# Fitting a helical minibinder to a DUF1353 protein

A surface that mixes exposed aromatic rings with charged side chains poses a double problem: a partner must cover the nonpolar atoms without stripping water from charges that it cannot pair. The target here, a DUF1353 domain-containing protein from Alphaproteobacteria, presented such a surface to an 86-residue minibinder.

Target sequence: MKKTLPGRPKTDRFGRFAGKLVLVLLDNKDGPSIRNGRSLWGVQRALEYQAGDDPEELIIVPPGFVTDLASVPRIVWSFYPPDGPWAKAAIIHDFLYWTKGTGEWHDHVGITRVMPYSRKEADDILKEAMADRKVGKWEQFVIWLSVRLGGAGGWGK

Starting binder sequence: QRRERRRERVRRLVKAIAEFVEKNGDSFSDKFLLVITLVIIAVAKNIDDLEDVLGELEELREEGSDDFKRVAKTLIPMIKKVIESD

Co-folded model of the target and the binder:
Amino acid sequence: MKKTLPGRPKTDRFGRFAGKLVLVLLDNKDGPSIRNGRSLWGVQRALEYQAGDDPEELIIVPPGFVTDLASVPRIVWSFYPPDGPWAKAAIIHDFLYWTKGTGEWHDHVGITRVMPYSRKEADDILKEAMADRKVGKWEQFVIWLSVRLGGAGGWGK
Amino acid sequence: QRRERRRERVRRLVKAIAEFVEKNGDSFSDKFLLVITLVIIAVAKNIDDLEDVLGELEELREEGSDDFKRVAKTLIPMIKKVIESD
Repeated sequence: MKKTLPGRPKTDRFGRFAGKLVLVLLDNKDGPSIRNGRSLWGVQRALEYQAGDDPEELIIVPPGFVTDLASVPRIVWSFYPPDGPWAKAAIIHDFLYWTKGTGEWHDHVGITRVMPYSRKEADDILKEAMADRKVGKWEQFVIWLSVRLGGAGGWGK
Repeated sequence: QRRERRRERVRRLVKAIAEFVEKNGDSFSDKFLLVITLVIIAVAKNIDDLEDVLGELEELREEGSDDFKRVAKTLIPMIKKVIESD
């Protein structure tokens, strides 16, 4: 079966984002599931982002995507916790990282662009998405530089 | 050879930044020290992103507090020197 674009959110459109961020902590009987020292979360609603100025260039994180919110590296956690105003941007970034920029997740392909995103493009999208969320330029730079320096090991997890 | 000259220039730059931090570090907040550390690492590891780092620092210089401007004024010429040496 060919992979399809996820259904687009119809509500909560703000700037280049659409969809509510609804996360469920993934537990087992002994506590939350853990990856790389971080709790795992399941995305419950599709989250859409328009990459750049083209309204047809979309990244759509499908429901069921699992994330550890790794887009805020540990080195910056004492200053910028992962659940701040950058959370939606972090989910878009984690999705691109997990899928190696292809957007492929189970029965879905969550990007409309033909070519996969590179890691650098994913990092630049994180910065653009934080700007759309009104994250300050200082925080954008710190988080962006942190993923540029430390993100290669998480590409394709 | 060209790779060795670049490594020597990077080493001198890292030393100059370290000396600047040693001389002025008590006046920097933890957030500014974090930025300086990240820039040092970027310079030491990967020249491909240094033009982007430079552009971001130039934006922060225009919008930042006096401390941002001071850090940016110090780092920008150092990064430019590394970029231009290629």

All structures and outcomes below were computed, and none was measured. In each round, a script mutated the incumbent, meaning the best design so far. Mutations always refer to the binder, and target residues are identified as such.

## The binder's helices and connecting loop

Round 1 changed lysine 45 to glutamine in helix 2 and glutamate 63 to tyrosine in helix 3. The starting design could not be placed reliably on the target, so none of its residues had assignable contacts. The pair was predicted to be deleterious. The variant also lacked a defined binding mode, leaving no structural explanation.

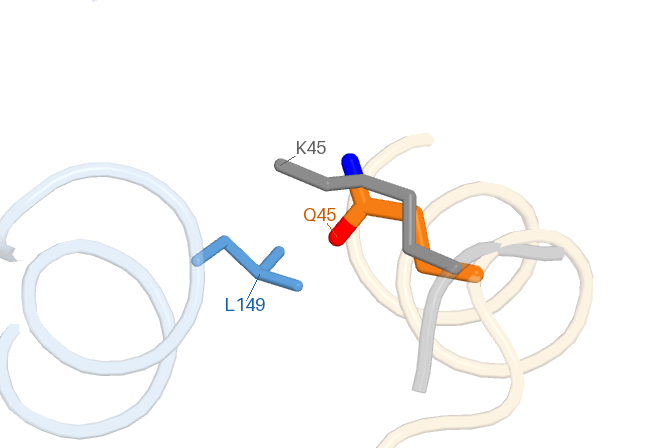
Lysine 45 to glutamine is shown with target Leu149, with the old side chain in gray, the new one in orange and the target in blue. Throughout, dashed lines are the polar contacts of just the one model drawn; the text counts only contacts that most of the models share.

Round 2 returned to the starting design and changed aspartate 49 to tyrosine, in the loop between helices 2 and 3, and valine 53 to glutamate, in helix 3. This variant underperformed in silico, and its placement remained uncertain.

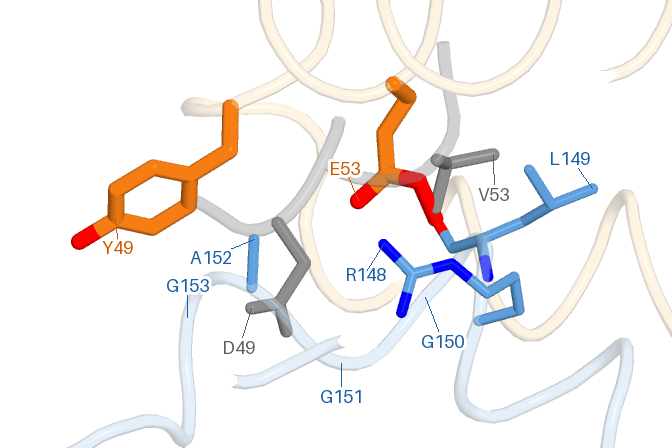
Valine 53 to glutamate and aspartate 49 to tyrosine are shown with target Arg148 through Gly153, with the old binder superimposed on the new pose.

Round 3 combined leucine 38 to valine and isoleucine 41 to valine, both in helix 2, with glutamate 56 to serine in helix 3. Shortening these side chains was computed to be unfavorable, and no credible complex emerged.

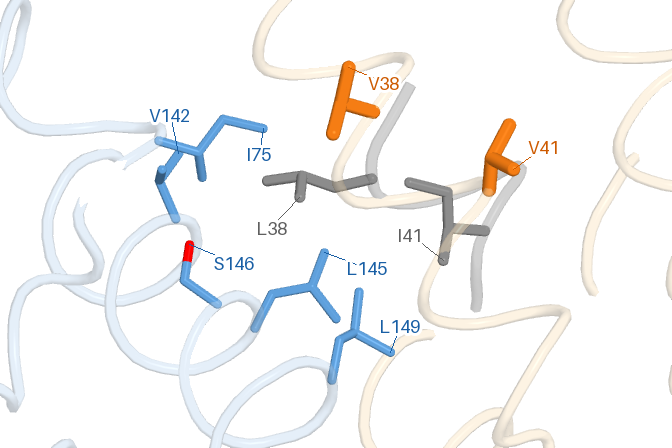
Leucine 38 to valine and isoleucine 41 to valine are shown with target Ile75, Val142, Leu145, Ser146 and Leu149.

In round 4, isoleucine 41 to valine recurred alongside aspartate 49 to isoleucine. The combination was predicted to be damaging, again without trustworthy contacts to interpret.

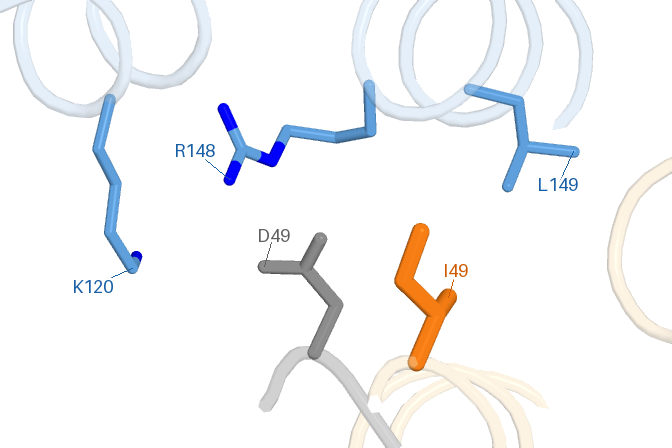
Aspartate 49 to isoleucine is shown with target Lys120, Arg148 and Leu149.

Round 5 changed lysine 31 to arginine, glutamate 59 to alanine and phenylalanine 68 to leucine, in helices 2, 3 and 4 respectively. The variant underperformed the incumbent in silico and found no settled orientation.

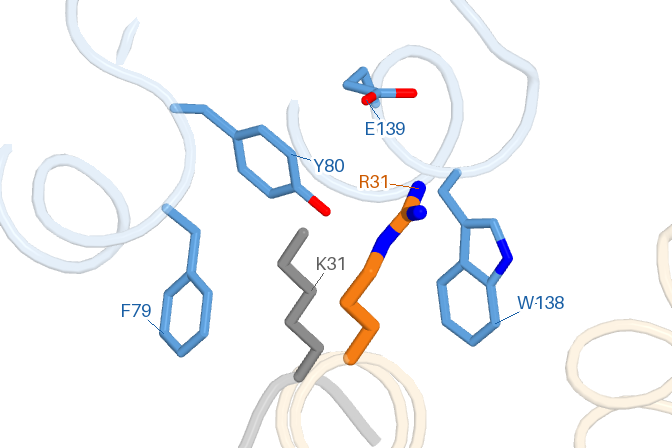
Lysine 31 to arginine is shown with target Phe79, Tyr80, Trp138 and Glu139.

Round 6 made helix 2 more hydrophobic through lysine 31 to isoleucine and alanine 42 to tryptophan. The predicted effect was deleterious. Added nonpolar surface did not define an interface, and the starting design remained the incumbent.

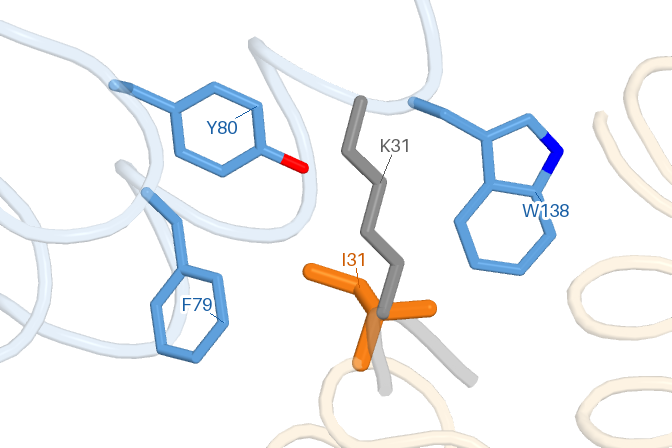
Lysine 31 to isoleucine is shown with target Phe79, Tyr80 and Trp138.

## Along helix 3

Round 7 changed aspartate 52 to glutamine and leucine 60 to valine, at helix 3 positions with no assignable contacts beforehand. The pair was predicted to be beneficial, and the variant became the incumbent.

The complex could now be read. Gln52 formed hydrogen bonds with target Lys120 and Asp124 and lay against target Trp144. Val60 touched target Lys137 and Trp138, and its backbone hydrogen-bonded to that tryptophan. An amide can both accept from lysine and donate to aspartate, which plausibly suited this charged pair, although neither mutation was tested alone.

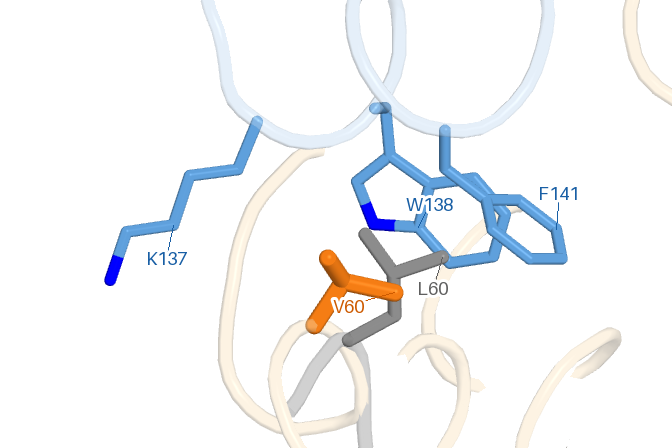
Leucine 60 to valine is shown with target Lys137, Trp138 and Phe141.

Round 8 changed glutamate 56 to glutamine and phenylalanine 68 to histidine. Glu56 had rested against target Phe141 and formed a salt bridge with target Lys127, while Phe68 had touched target Trp138. The result was computed to be strongly favorable, and both mutations were carried forward.

Gln56 gave up the salt bridge but kept both neighbors and reached target Trp144, while His68 stayed on target Trp138. Binder Phe32, Val35 and Val39 gained contacts with target Trp138, Val142 and Phe141 respectively. Meanwhile, binder Leu34 left target Val142, and target Trp138 lost its contact with binder Leu57 and its hydrogen bond to binder Val60. The gain may therefore have reflected a broader reseating of the helices.

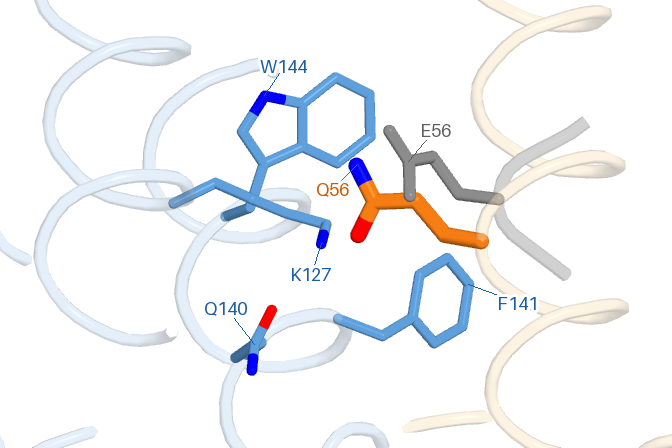
Glutamate 56 to glutamine is shown with target Lys127, Gln140, Phe141 and Trp144.

Round 9 changed valine 35 to isoleucine and glutamine 52 to arginine. Val35, in helix 2, had nestled among target Trp138, Phe141 and Val142, and Gln52 had linked target Lys120 and Asp124. The mutations were predicted to be severely damaging, and the binding mode became uncertain. Crowding at position 35 or a positive charge near target Lys120 could have been responsible.

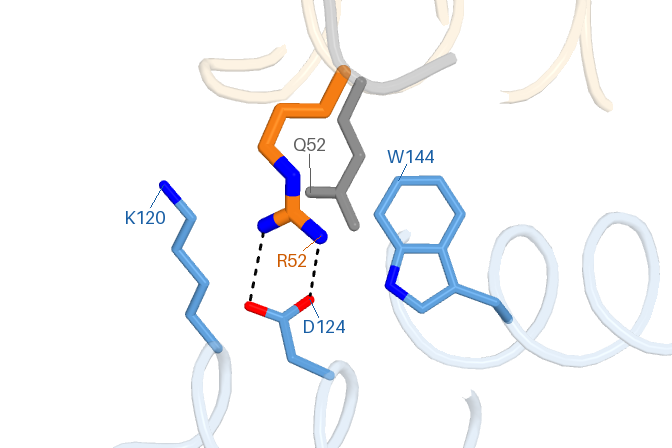
Glutamine 52 to arginine is shown with target Lys120, Asp124 and Trp144.

Round 10 replaced the same linking amide, changing glutamine 52 to serine, and also changed glutamate 63 to lysine where it touched target Lys137. The variant underperformed by a wide margin in silico. Ser52 still met target Trp144 but made neither hydrogen bond, and binder Asp49 lost its packing against target Lys120. Serine was probably too short, while Lys63 remained beside target Lys137, where like charges may have added a penalty.

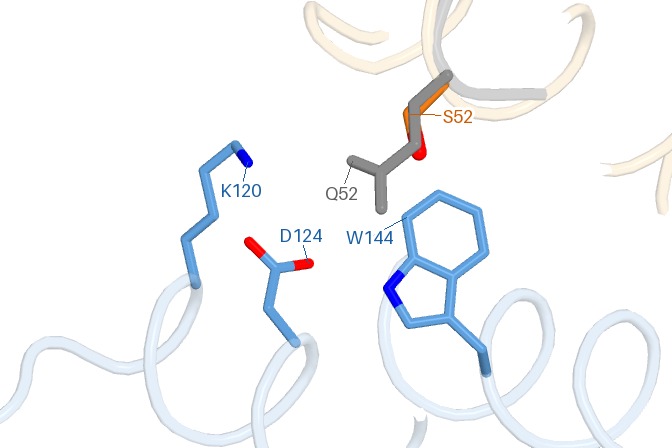
Glutamine 52 to serine is shown with target Lys120, Asp124 and Trp144.

Round 11 changed glutamine 56 to isoleucine and glutamate 59 to tyrosine. Gln56 had contacted target Lys127, Phe141 and Trp144, and Glu59 had formed salt bridges with target Lys127 and Lys137. This pair was computed to be highly unfavorable, and no dependable placement survived. Loss of the carboxylate was one plausible cause, and a poor fit of β-branched isoleucine was another.

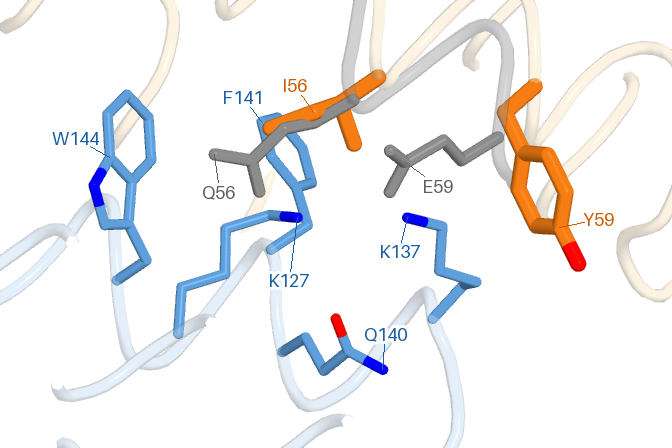
Glutamine 56 to isoleucine and glutamate 59 to tyrosine are shown with target Lys127, Lys137, Gln140, Phe141 and Trp144.

Round 12 changed alanine 16 to leucine, at a helix 1 position without persistent target contact, and glutamine 52 to aspartate, at the link between target Lys120 and Asp124. The variant was predicted to be deleterious, so the round 8 design stayed. Asp52 kept contact with target Trp144 and formed a salt bridge with target Lys120, but sat close to target Asp124. Repulsion between the carboxylates may have outweighed the new ion pair.

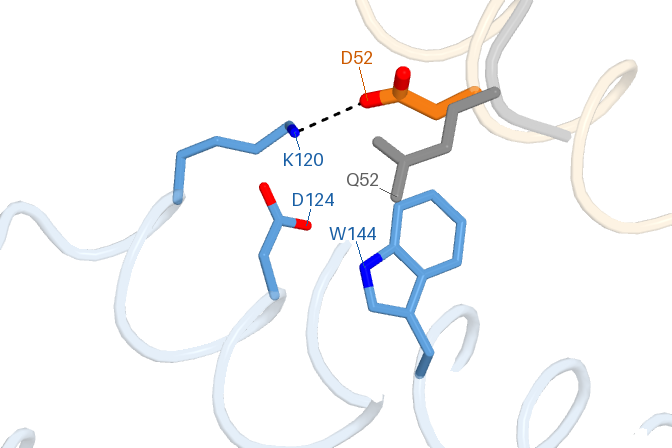
Glutamine 52 to aspartate is shown with target Lys120, Asp124 and Trp144.

## Helix 2 and its neighbors

Round 13 changed leucine 38 to isoleucine and valine 53 to leucine. Leu38 had covered target Leu145, Ser146 and Leu149, and Val53 had abutted target Phe141 and Trp144. The predicted effect was strongly damaging, and the complex lost its defined arrangement. Because both positions stayed hydrophobic, side-chain shape probably mattered at one or both.

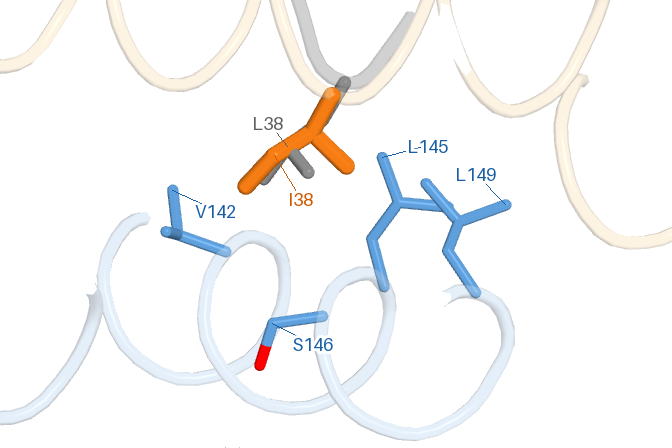
Leucine 38 to isoleucine is shown with target Val142, Leu145, Ser146 and Leu149.

Round 14 combined lysine 31 to glutamate, isoleucine 41 to aspartate and glutamine 56 to methionine. Lys31 had touched target Phe79 and Tyr80, Ile41 had met target Leu149, and Gln56 had lain among target Lys127, Phe141 and Trp144. The variant outperformed the incumbent in silico and replaced it.

Glu31 kept its aromatic neighbors and hydrogen-bonded to target Tyr80 and Trp138. Met56 retained the earlier contacts and added target Gln140. Binder His68 gained a hydrogen bond to target Trp138, while binder Val39 left target Phe141. A carboxylate accepting from aromatic donors and a flexible thioether lying against rings could both have helped, but their shares were not isolated. Asp41 still touched target Leu149, a contact that explained no gain.

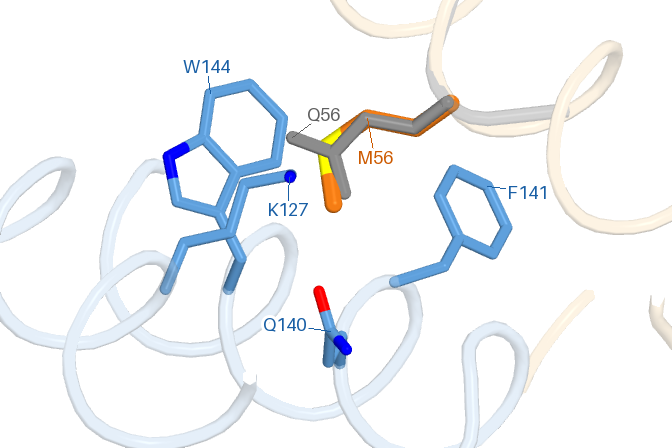
Glutamine 56 to methionine is shown with target Lys127, Gln140, Phe141 and Trp144.

Round 15 changed valine 35 to tyrosine and aspartate 49 to glutamate. Val35 had contacted target Trp138 and Val142, while Asp49 had touched target Trp144 and formed salt bridges with target Lys120 and Arg148. The pair was computed to be strongly unfavorable and was not kept.

Tyr35 retained those neighbors and hydrogen-bonded to target Tyr80 and Trp138, but binder Glu31 lost its own bond to that tryptophan. Binder Asp30 and Leu38 also lost contact with target Phe79 and Ser146 respectively. Glu49 kept the salt bridge to target Arg148, but lost the one to target Lys120 and no longer touched target Trp144. The larger side chains may have displaced interactions worth more than those they added.

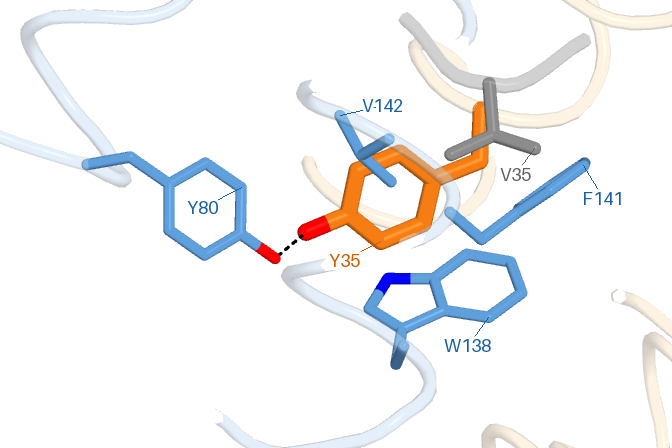
Valine 35 to tyrosine is shown with target Tyr80, Trp138, Phe141 and Val142.

## The whole interface

The best design was that of round 14, which far outperformed the start in silico and had a confidently predicted interface. It differed from the start at Glu31, Asp41, Gln52, Met56, Val60 and His68.

Final binder sequence: QRRERRRERVRRLVKAIAEFVEKNGDSFSDEFLLVITLVIDAVAKNIDDLEQVLGMLEEVREEGSDDHKRVAKTLIPMIKKVIESD

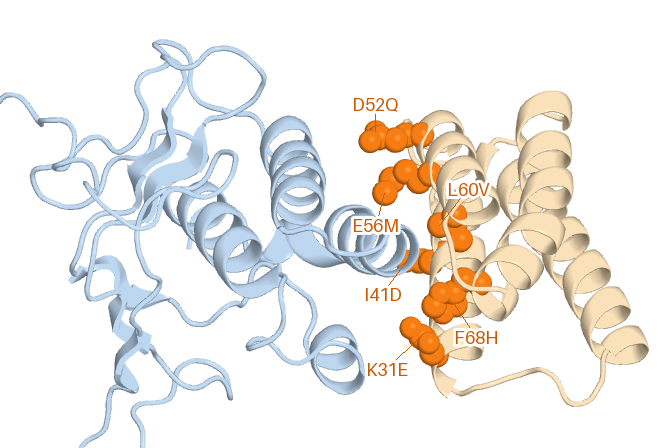
The final complex is shown with the target in pale blue, the binder in pale orange and the side chains that differ from the start as orange spheres.

Because every round combined mutations, preferences at single positions remained inferences. The predictions favored a closely fitted aliphatic center, with binder Val35, Leu38, Val53, Met56, Leu57 and Val60 covering target Trp138, Phe141, Val142, Trp144, Leu145 and Leu149. Beside it they favored hydrogen-bonding partners for the aromatic side chains: Glu31 for target Tyr80 and Trp138, and His68 for target Trp138. At the charged rim they favored an amide at position 52 for target Lys120 and Asp124, a short carboxylate at 49 for target Lys120 and Arg148, and glutamate at 59 for target Lys127 and Lys137.

The predictions disfavored designs that enlarged binder positions 35, 49 or 53, introduced β-branching at 38 or 56, removed the acid at 59 or reversed the charge at 63. They likewise argued against a short or charged side chain at 52, where the target presented both charges together.